# Reading an antibody interface on a PemK/MazF toxin

The target is a type II toxin-antitoxin system toxin of the PemK/MazF family, from Halosimplex, and the sequence may be just one domain of it.

Target: MSEHLRCEVVTHPAIFQSYNRPYVIVSQSANPDYPDQQIALGISTTNAQDSIPISADDWEVGQLSKQSYIVPRYPTVLSATNINHTVGALSQQVVDEAVEALSETIGYS

The binder is an antibody Fv, starting as: VH: QVQLQQWGAGLLKPSETLSLTCGVYGESFSGYFWSWVRQPPGKRLEWIGEINDGGTTNYHPSLKSRVTISLDMSKNQFSLNLTSVTAADTAVYFCARHSDYYGDGSDPWGQGTLVTVSS VL: DIQMTQSPSFVSASVGDRVTITCRASQGIGYLLAWYQQKPGKAPKLVIYAADKLASGVPSRFSGSGSGTEFTLTISSLQPEDFATYYCQHDSNITSFGQGTKLEIK

This is the structural model for those sequences.
Amino acid sequence: MSEHLRCEVVTHPAIFQSYNRPYVIVSQSANPDYPDQQIALGISTTNAQDSIPISADDWEVGQLSKQSYIVPRYPTVLSATNINHTVGALSQQVVDEAVEALSETIGYS
Amino acid sequence: QVQLQQWGAGLLKPSETLSLTCGVYGESFSGYFWSWVRQPPGKRLEWIGEINDGGTTNYHPSLKSRVTISLDMSKNQFSLNLTSVTAADTAVYFCARHSDYYGDGSDPWGQGTLVTVSS
Amino acid sequence: DIQMTQSPSFVSASVGDRVTITCRASQGIGYLLAWYQQKPGKAPKLVIYAADKLASGVPSRFSGSGSGTEFTLTISSLQPEDFATYYCQHDSNITSFGQGTKLEIK
């Protein structure tokens, strides 16, 4: 079972869907009671309000084929056993920006 | 299994609008781009453009002024309109399902429609 | 606009031969390359995606490699059904195909 780290971009089944989509891991560590679980934010090709565009400079390694956006309004829990592929990793700076946007959305500032 | 079936008029006069429709069977639009590709007789495949269920479109720059790709969620169909056709637009036109994110290529494809623009 | 150039344009080969086809991108495209097989009168069929990943249902005698600007498709032991035209595709917001490589029976 591969360990997945904060800022990694992985593909995982979308909630209630049969298709995979990319997510960026934002949790610092796995859940200690459920060690295969990580907290992540969805990534989309739709530039919605409050989404964060991913630029070429934001990638430490890897890439996505289409212009993509981190969607802070779509936090989810991923299971490592359901991760299909590791795409790469984003910079800490862009991930921190996305987590800050999530915090503003849920009213914790 | 996902299947794509396409239809539309195959013989046009110059200056008319090419209109093709692709029906998607066995799956919804979510999670993918939906694309049109053409192949002039004896020549290479030429990508025209694509659309996703969020309304994002990408068009080849050489065709952008003449092309519109639309998606009808209620009929599970997407379409190609290409205006002001000339003989250079004669080709077999294909629809295809394309990956939304990380270079999965196009699979499946429609059966193809020969469009001939008369002189 | 990124141009894809394939070589050779034609390969004449026998059943059982190993064949390698190359594709060069005019700029670096990372791993964002797909390979398609097309037989006359048919739609293209996906063979390789993401430079080196085998599409569903494609025999393991097909393999892809490369990154950046140089990519190869290899068929390790040709079968009669492999004679076709092969296209590479750069897969991005704006995508383009190579000119094709026709693989013919010797």

The site combines strand residues, including Thr11 and Tyr19 to Pro22, with loop residues, including Ser44 to Asn47, Gln63 to Ser68 and His85. Numbering is sequential along each chain. Binder residues always carry VH or VL, and unmarked residues are the target's.

All structures and binding effects here are computed, not measured. Each step is compared with the parent, the best design so far.

## Step 1: VH Tyr101Phe and VL Ser92Leu

Are VH Tyr101Phe and VL Ser92Leu predicted to weaken or strengthen the binder's grip?

Result: Neither. The predicted grip is essentially unchanged, and the parent stays.

In CDR-H3, VH Phe101 keeps the tyrosine's contacts with Arg21, Pro22, Ser44, Thr45 and Ser65, suggesting the hydroxyl is dispensable in this pose. In CDR-L3, VL Leu92 trades a backbone hydrogen bond to Lys66 for contact with Gln63.

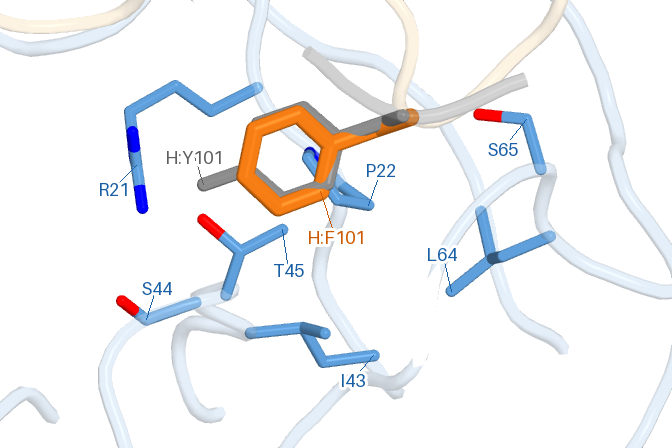
VH Tyr101Phe beside Arg21, Pro22, Thr45 and Ser65, with the old side chain gray, the new one orange and target residues blue. Dashes in these pictures mark polar contacts in a single prediction; the text counts only contacts that most of the models share.

## Step 2: VH Ser30Asp, VH Gly103Leu, VL Leu32Tyr and VL Ser92Gly

Do these four substitutions push the predicted affinity up or down?

Result: Up, by a large margin. All four are carried forward.

In CDR-L1, VL Tyr32 retains the leucine's contacts with Gln63 and Ser65, adds Leu64 and hydrogen-bonds to the Gln63 backbone. A broad ring with a polar tip plausibly suits this loop. VL Gly92 preserves the backbone bond to Lys66. The heavy chain changes reduce direct contact: VH Asp30 in CDR-H1 only grazes Tyr19, and VH Leu103 in CDR-H3 loses the glycine's bond to Ser65. This step alone cannot apportion the credit.

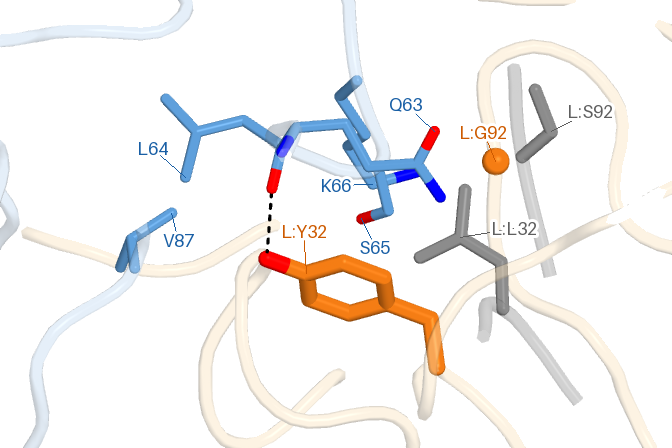
VL Leu32Tyr and VL Ser92Gly beside target residues Gln63 to Lys66.

## Step 3: VH Gly31Asn and VH Gly54Ser

Are VH Gly31Asn and VH Gly54Ser likely to hurt the interaction?

Result: No, the predicted interaction stays about the same. Neither is kept.

Where the glycines hardly reach the target, VH Asn31 in CDR-H1 rests against Tyr19 and VH Ser54 in CDR-H2 against Thr46. However, VH Asn52 loses its hydrogen bond to Thr46, so gains and losses may cancel.

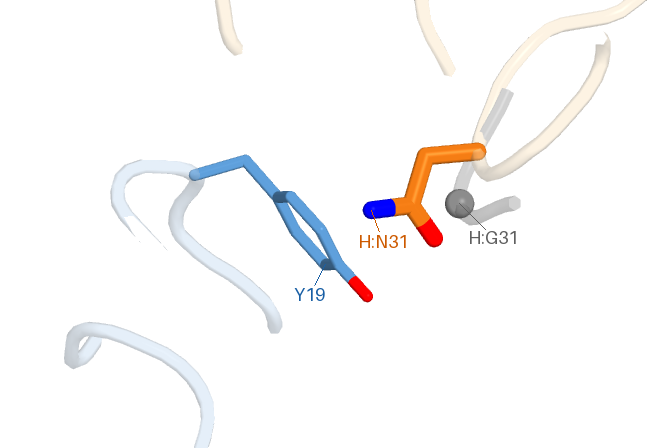
VH Gly31Asn beside Tyr19.

## Step 4: VH Gly54Ile

Does VH Gly54Ile improve the modelled fit at the interface?

Result: No, predicted binding worsens. The glycine stays.

Isoleucine makes contact with Thr46, but VH Phe33 and VH Asn52 lose their hold on Thr45. Since serine seemed tolerable here, the bulkier, branched side chain probably crowds this loop.

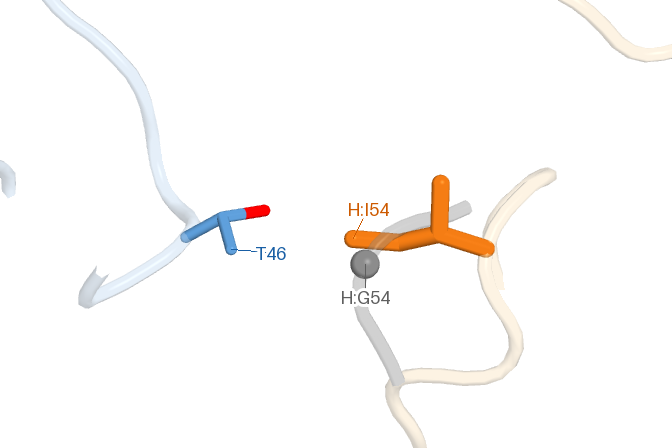
VH Gly54Ile beside Thr46.

## Step 5: VH Asp30Gln and VH Asn52Val

Following VH Asp30Gln and VH Asn52Val, how does the binder compare with the parent?

Result: It is predicted to bind worse and is set aside.

The amide of VH Asn52 in CDR-H2 hydrogen-bonds to Thr45 and Thr46. Valine's side chain cannot, and merely brushes Thr46. VH Gln30 grazes Gln17 instead of Tyr19. Other residues gain contact with Tyr19, while several contacts with Lys66 disappear. The missing amide is a plausible cause, though it is not tested alone.

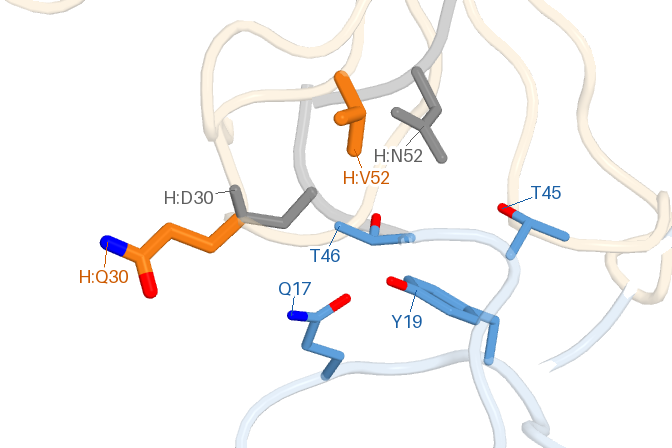
VH Asn52Val and VH Asp30Gln with Gln17, Tyr19, Thr45 and Thr46.

## Step 6: VH Asp30Ser and VL Tyr32Leu

How does the variant with VH Asp30Ser and VL Tyr32Leu compare in predicted affinity?

Result: It falls short of the parent, which stays.

Both substitutions restore starting residues. VL Leu32 still meets Gln63 and Ser65 but gives up Leu64 and the hydrogen bond to the Gln63 backbone. VH Ser30 loses an already faint contact with Tyr19. The contacts point toward the tyrosine, without separating the two changes.

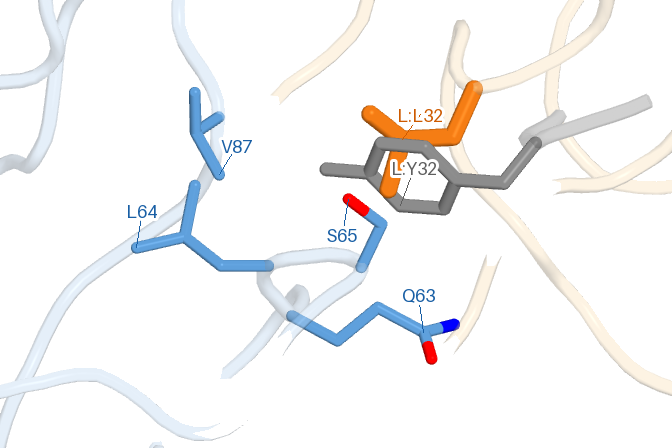
VL Tyr32Leu beside Gln63, Leu64 and Ser65.

## Step 7: VH Glu50Asp, VL Gly30Ser, VL Asp91His and VL Gly92Leu

Would these four substitutions weaken or strengthen the modelled grip?

Result: They are predicted to weaken it. None is kept.

In the parent, VH Glu50 in CDR-H2 and VL Asp91 in CDR-L3 form salt bridges with Lys66. The shorter VH Asp50 scarcely reaches the lysine, and VL His91 lacks the negative charge. VL Leu92 leans on Ser65 and loses the backbone bond to Lys66, while VL Ser30 in CDR-L1 loses a slight touch on Gln63. Stripping Lys66 of its partners is the likely shared cost.

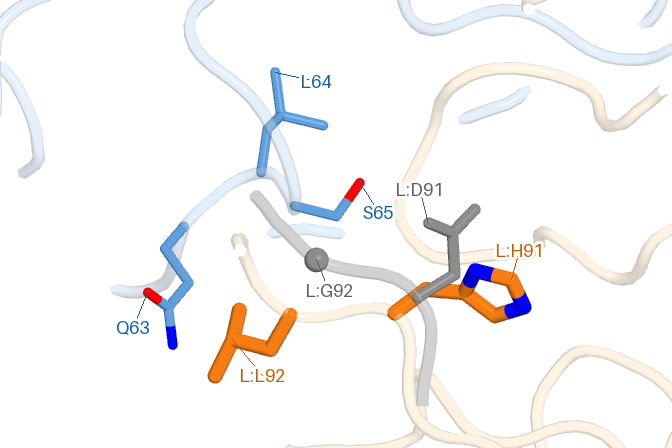
VL Gly92Leu and VL Asp91His near Gln63, Leu64 and Ser65, with the old binder laid onto the new pose.

## Step 8: VH Tyr32Asp

Does VH Tyr32Asp move the predicted affinity up or down?

Result: Neither direction, it seems. The parent stays.

This CDR-H1 tyrosine only skims Tyr19, and aspartate makes no lasting contact. VH Asp30 settles against Tyr19 instead. A ring so lightly engaged apparently contributes little.

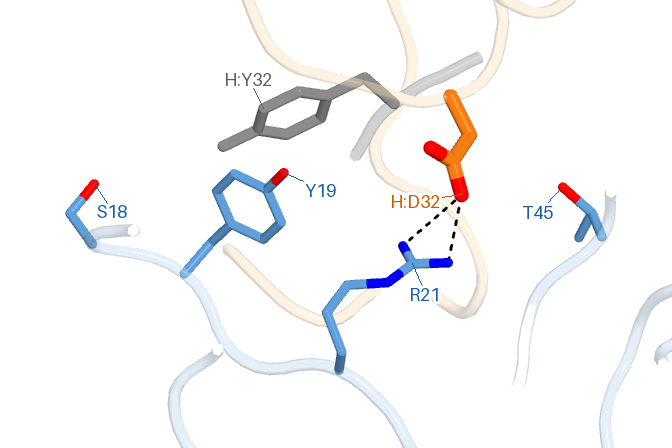
VH Tyr32Asp near Ser18, Tyr19, Arg21 and Thr45.

## Step 9: VL Tyr32Met

Is VL Tyr32Met likely to hurt the interaction?

Result: Yes, it is predicted to hurt. The tyrosine stays.

Methionine still lies against Leu64 and Ser65 but loses Gln63, including the hydrogen bond. Across the interface, VH Asn52 releases Thr45 and Thr46. This lone substitution shows that the position matters, and suggests that a flexible hydrophobic chain cannot replace the ring and hydroxyl.

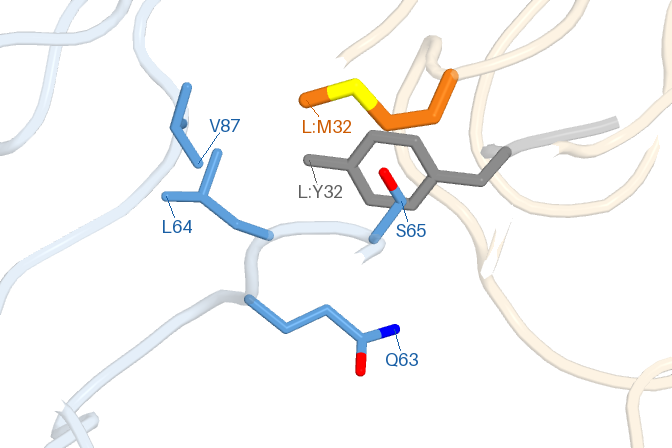
VL Tyr32Met beside Gln63, Leu64 and Ser65.

## Step 10: VH Asp30Ser, VH Asp100Glu, VL Tyr32Leu and VL Gly92Ser

Do these four substitutions improve the modelled fit?

Result: No, predicted binding worsens greatly. All are discarded.

The longer VH Glu100 in CDR-H3 gains a hydrogen bond to Thr45, where aspartate had no stable contact. VH Ser30 still grazes Tyr19, and VL Ser92 keeps the backbone bond to Lys66. But VL Leu32 holds only Ser65, and VL Asn93 loses its bond to the Gln67 backbone. The looser hold on that loop may outweigh the gain at Thr45.

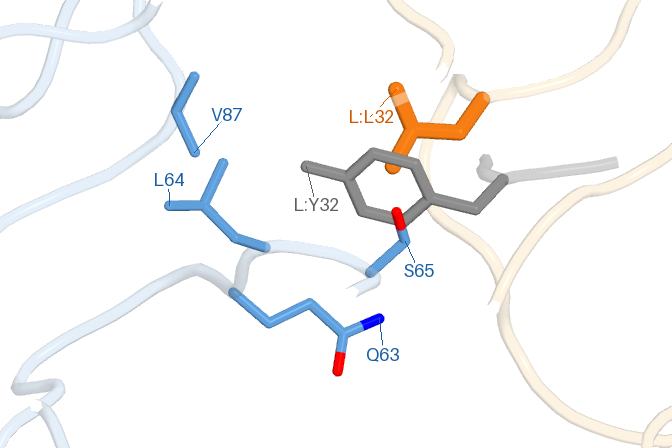
VL Tyr32Leu with Gln63, Leu64, Ser65 and Val87.

## Step 11: VH Asp107Gly and VL Tyr31Lys

Following VH Asp107Gly and VL Tyr31Lys, how does the binder compare with the parent?

Result: It is predicted to bind better. Both are carried forward.

VL Tyr31 in CDR-L1 lies against His85 and hydrogen-bonds to it, whereas lysine has no persistent contact. VH position 107 in CDR-H3 engages the target neither before nor after. The contacts do not explain the gain. Both changes make the binder more positive, which might suit this acidic target.

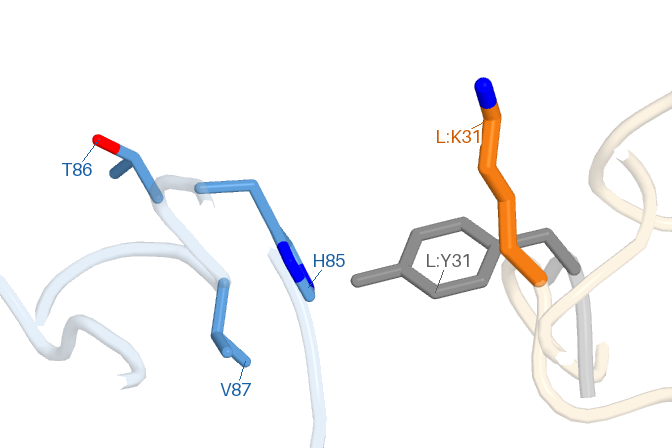
VL Tyr31Lys near His85, Thr86 and Val87.

## Step 12: VH Tyr101Asn and VL Asn93Gln

How does the variant with VH Tyr101Asn and VL Asn93Gln compare in predicted affinity?

Result: It falls short of the parent and is dropped.

VH Tyr101 now spans Pro22, Thr45, Leu64 and Lys66 and hydrogen-bonds to Ser68. Asparagine keeps Leu64 and Ser68 and bonds to the Lys66 backbone, but no longer reaches Pro22 or Thr45. In CDR-L3, VL Gln93 keeps the Gln67 bond and exchanges contact with Lys66 for a backbone bond to Ser65. Hydrogen bonds seem a poor replacement for the lost packing.

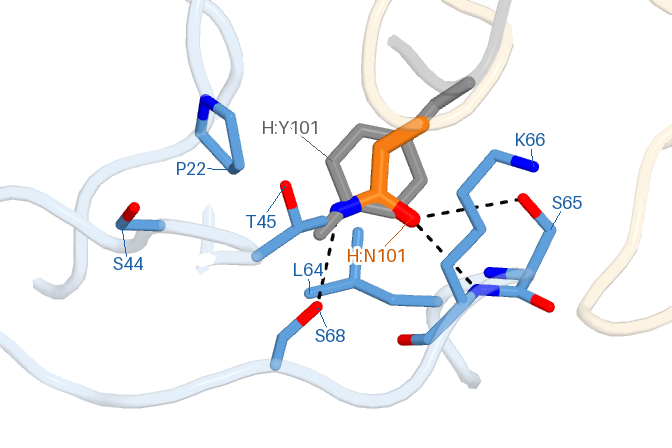
VH Tyr101Asn among Pro22, Thr45, Leu64, Lys66 and Ser68.

## Step 13: VH Asn52Gln, VH Asp100Asn, VH Leu103Gln and VL Gly92Gln

Are these four substitutions predicted to weaken or strengthen the grip?

Result: They weaken the predicted grip greatly. The parent stays.

The variant cannot be placed reliably on the target, so only the old contacts can be read. In the parent, VH Asn52 bonds to Thr45 and Thr46, VH Asp100 to Thr45, and VL Gly92 to Lys66, while VH Leu103 now nestles against Thr11, Asn20 and Arg21. Changing reach, charge and hydrophobicity together may disturb too many anchors.

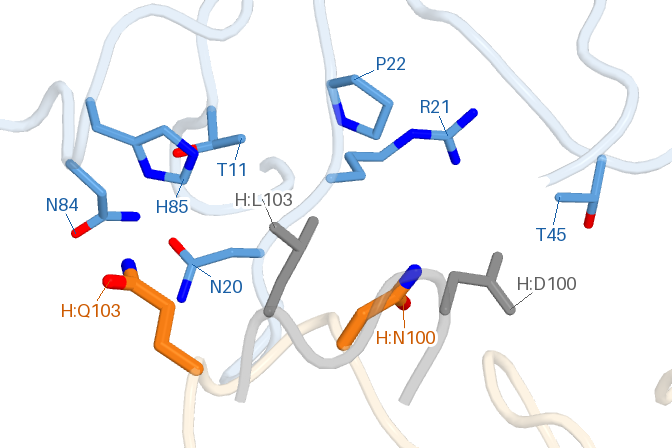
VH Asp100Asn and VH Leu103Gln near Thr11, Asn20, Arg21 and Thr45, with the variant laid onto the parent's pose.

## Step 14: VH Tyr102Gln

Does VH Tyr102Gln push the predicted affinity up or down?

Result: Up. The glutamine is carried forward.

Neither residue at this CDR-H3 position holds the target, and VL Asp91 even loses its salt bridge with Lys66, so the contacts leave the gain unexplained. A smaller polar side chain may simply sit better in the loop.

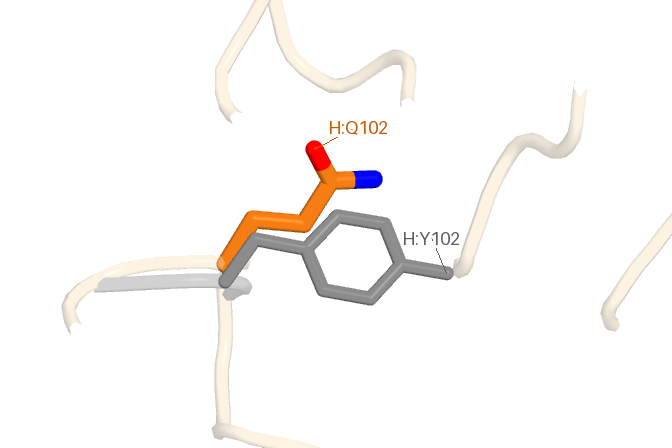
VH Tyr102Gln, with no target residue close enough to be drawn.

## Step 15: VH Gly31Leu, VH Phe33Leu, VH Tyr101Lys and VL His90Phe

Are these four substitutions likely to hurt the interaction?

Result: Yes, the predicted damage is large. None is kept.

The binder sits differently on the target. VH Lys101 loses all the tyrosine's contacts, perhaps because a flexible, positive chain fits poorly beside Leu64 and Lys66. In CDR-H1, VH Leu33 keeps Lys66 but loses Thr45, while VH Leu31 gains firmer contact with Tyr19 and Arg21. VL Phe90 in CDR-L3 only brushes Ser65, as histidine did. The lost heavy chain rings are the likeliest causes.

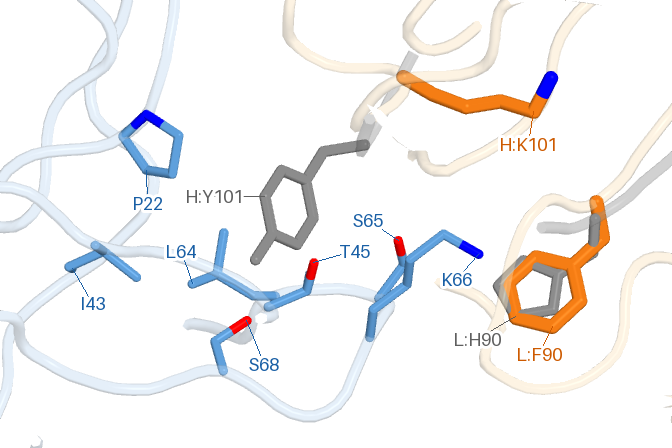
VH Tyr101Lys and VL His90Phe with Pro22, Thr45 and Leu64 to Lys66.

## Step 16: VL Tyr32Gly

Does VL Tyr32Gly improve the modelled fit?

Result: No, predicted binding worsens greatly. The tyrosine stays.

Without a side chain, the position loses Gln63 and Leu64 and hardly meets Ser65. VH Tyr101 also loses its bond to Ser68. The drop exceeds that with methionine, suggesting that covering this loop matters in addition to hydrogen bonding.

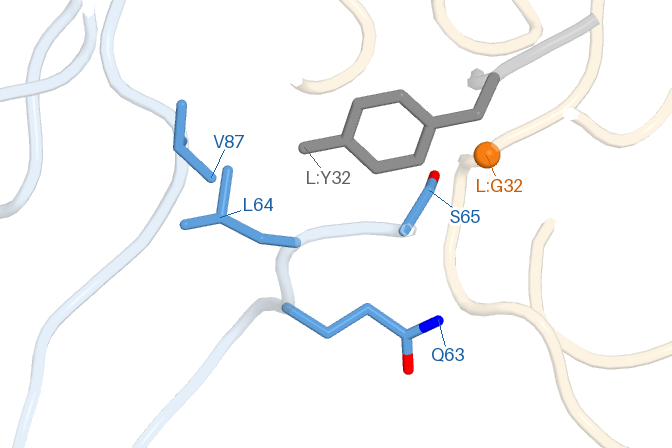
VL Tyr32Gly beside Gln63, Leu64 and Ser65.

## The final design

The best design comes from step 14 and is predicted to bind far better than the start, with a confidently modelled interface. It carries VH Ser30Asp, VH Tyr102Gln, VH Gly103Leu, VH Asp107Gly, VL Tyr31Lys, VL Leu32Tyr and VL Ser92Gly.

Final sequence: VH: QVQLQQWGAGLLKPSETLSLTCGVYGESFDGYFWSWVRQPPGKRLEWIGEINDGGTTNYHPSLKSRVTISLDMSKNQFSLNLTSVTAADTAVYFCARHSDYQLDGSGPWGQGTLVTVSS VL: DIQMTQSPSFVSASVGDRVTITCRASQGIGKYLAWYQQKPGKAPKLVIYAADKLASGVPSRFSGSGSGTEFTLTISSLQPEDFATYYCQHDGNITSFGQGTKLEIK

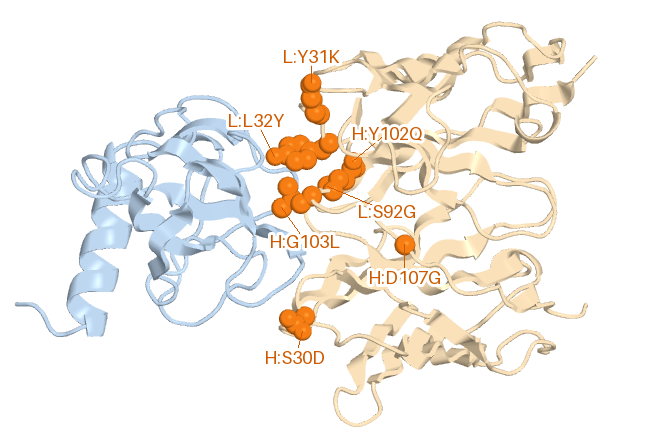
The whole final complex, with the target pale blue, the binder pale orange and side chains that differ from the start as orange spheres.

## What this target wants

The predictions most clearly favor tyrosine at VL 32, covering Gln63 to Ser65 and bonding to the Gln63 backbone. They also favor an aromatic ring at VH 101, between Pro22, Thr45 and Leu64, although that evidence comes from combined substitutions.

The same caveat applies to the other anchors. Lys66 appears to want the charge and reach of VH Glu50, with VH Phe33, VL Gly92 and VL Asn93 around it and VL Asp91 bonding to Ser65. Thr45 and Thr46 suit the short amide of VH Asn52. On the strands, hydrophobic VH Leu103 covers Thr11, Asn20 and Arg21, while VH Asp30 and VH Asp104 hydrogen-bond to Tyr19 and Asn20 respectively.

The predictions prefer glutamine to tyrosine at VH 102, and VH Gly107 together with VL Lys31, for reasons the contacts do not reveal. They argue against a bulky branched residue at VH 54, against removing either key ring, and against stripping Lys66 of both acidic partners.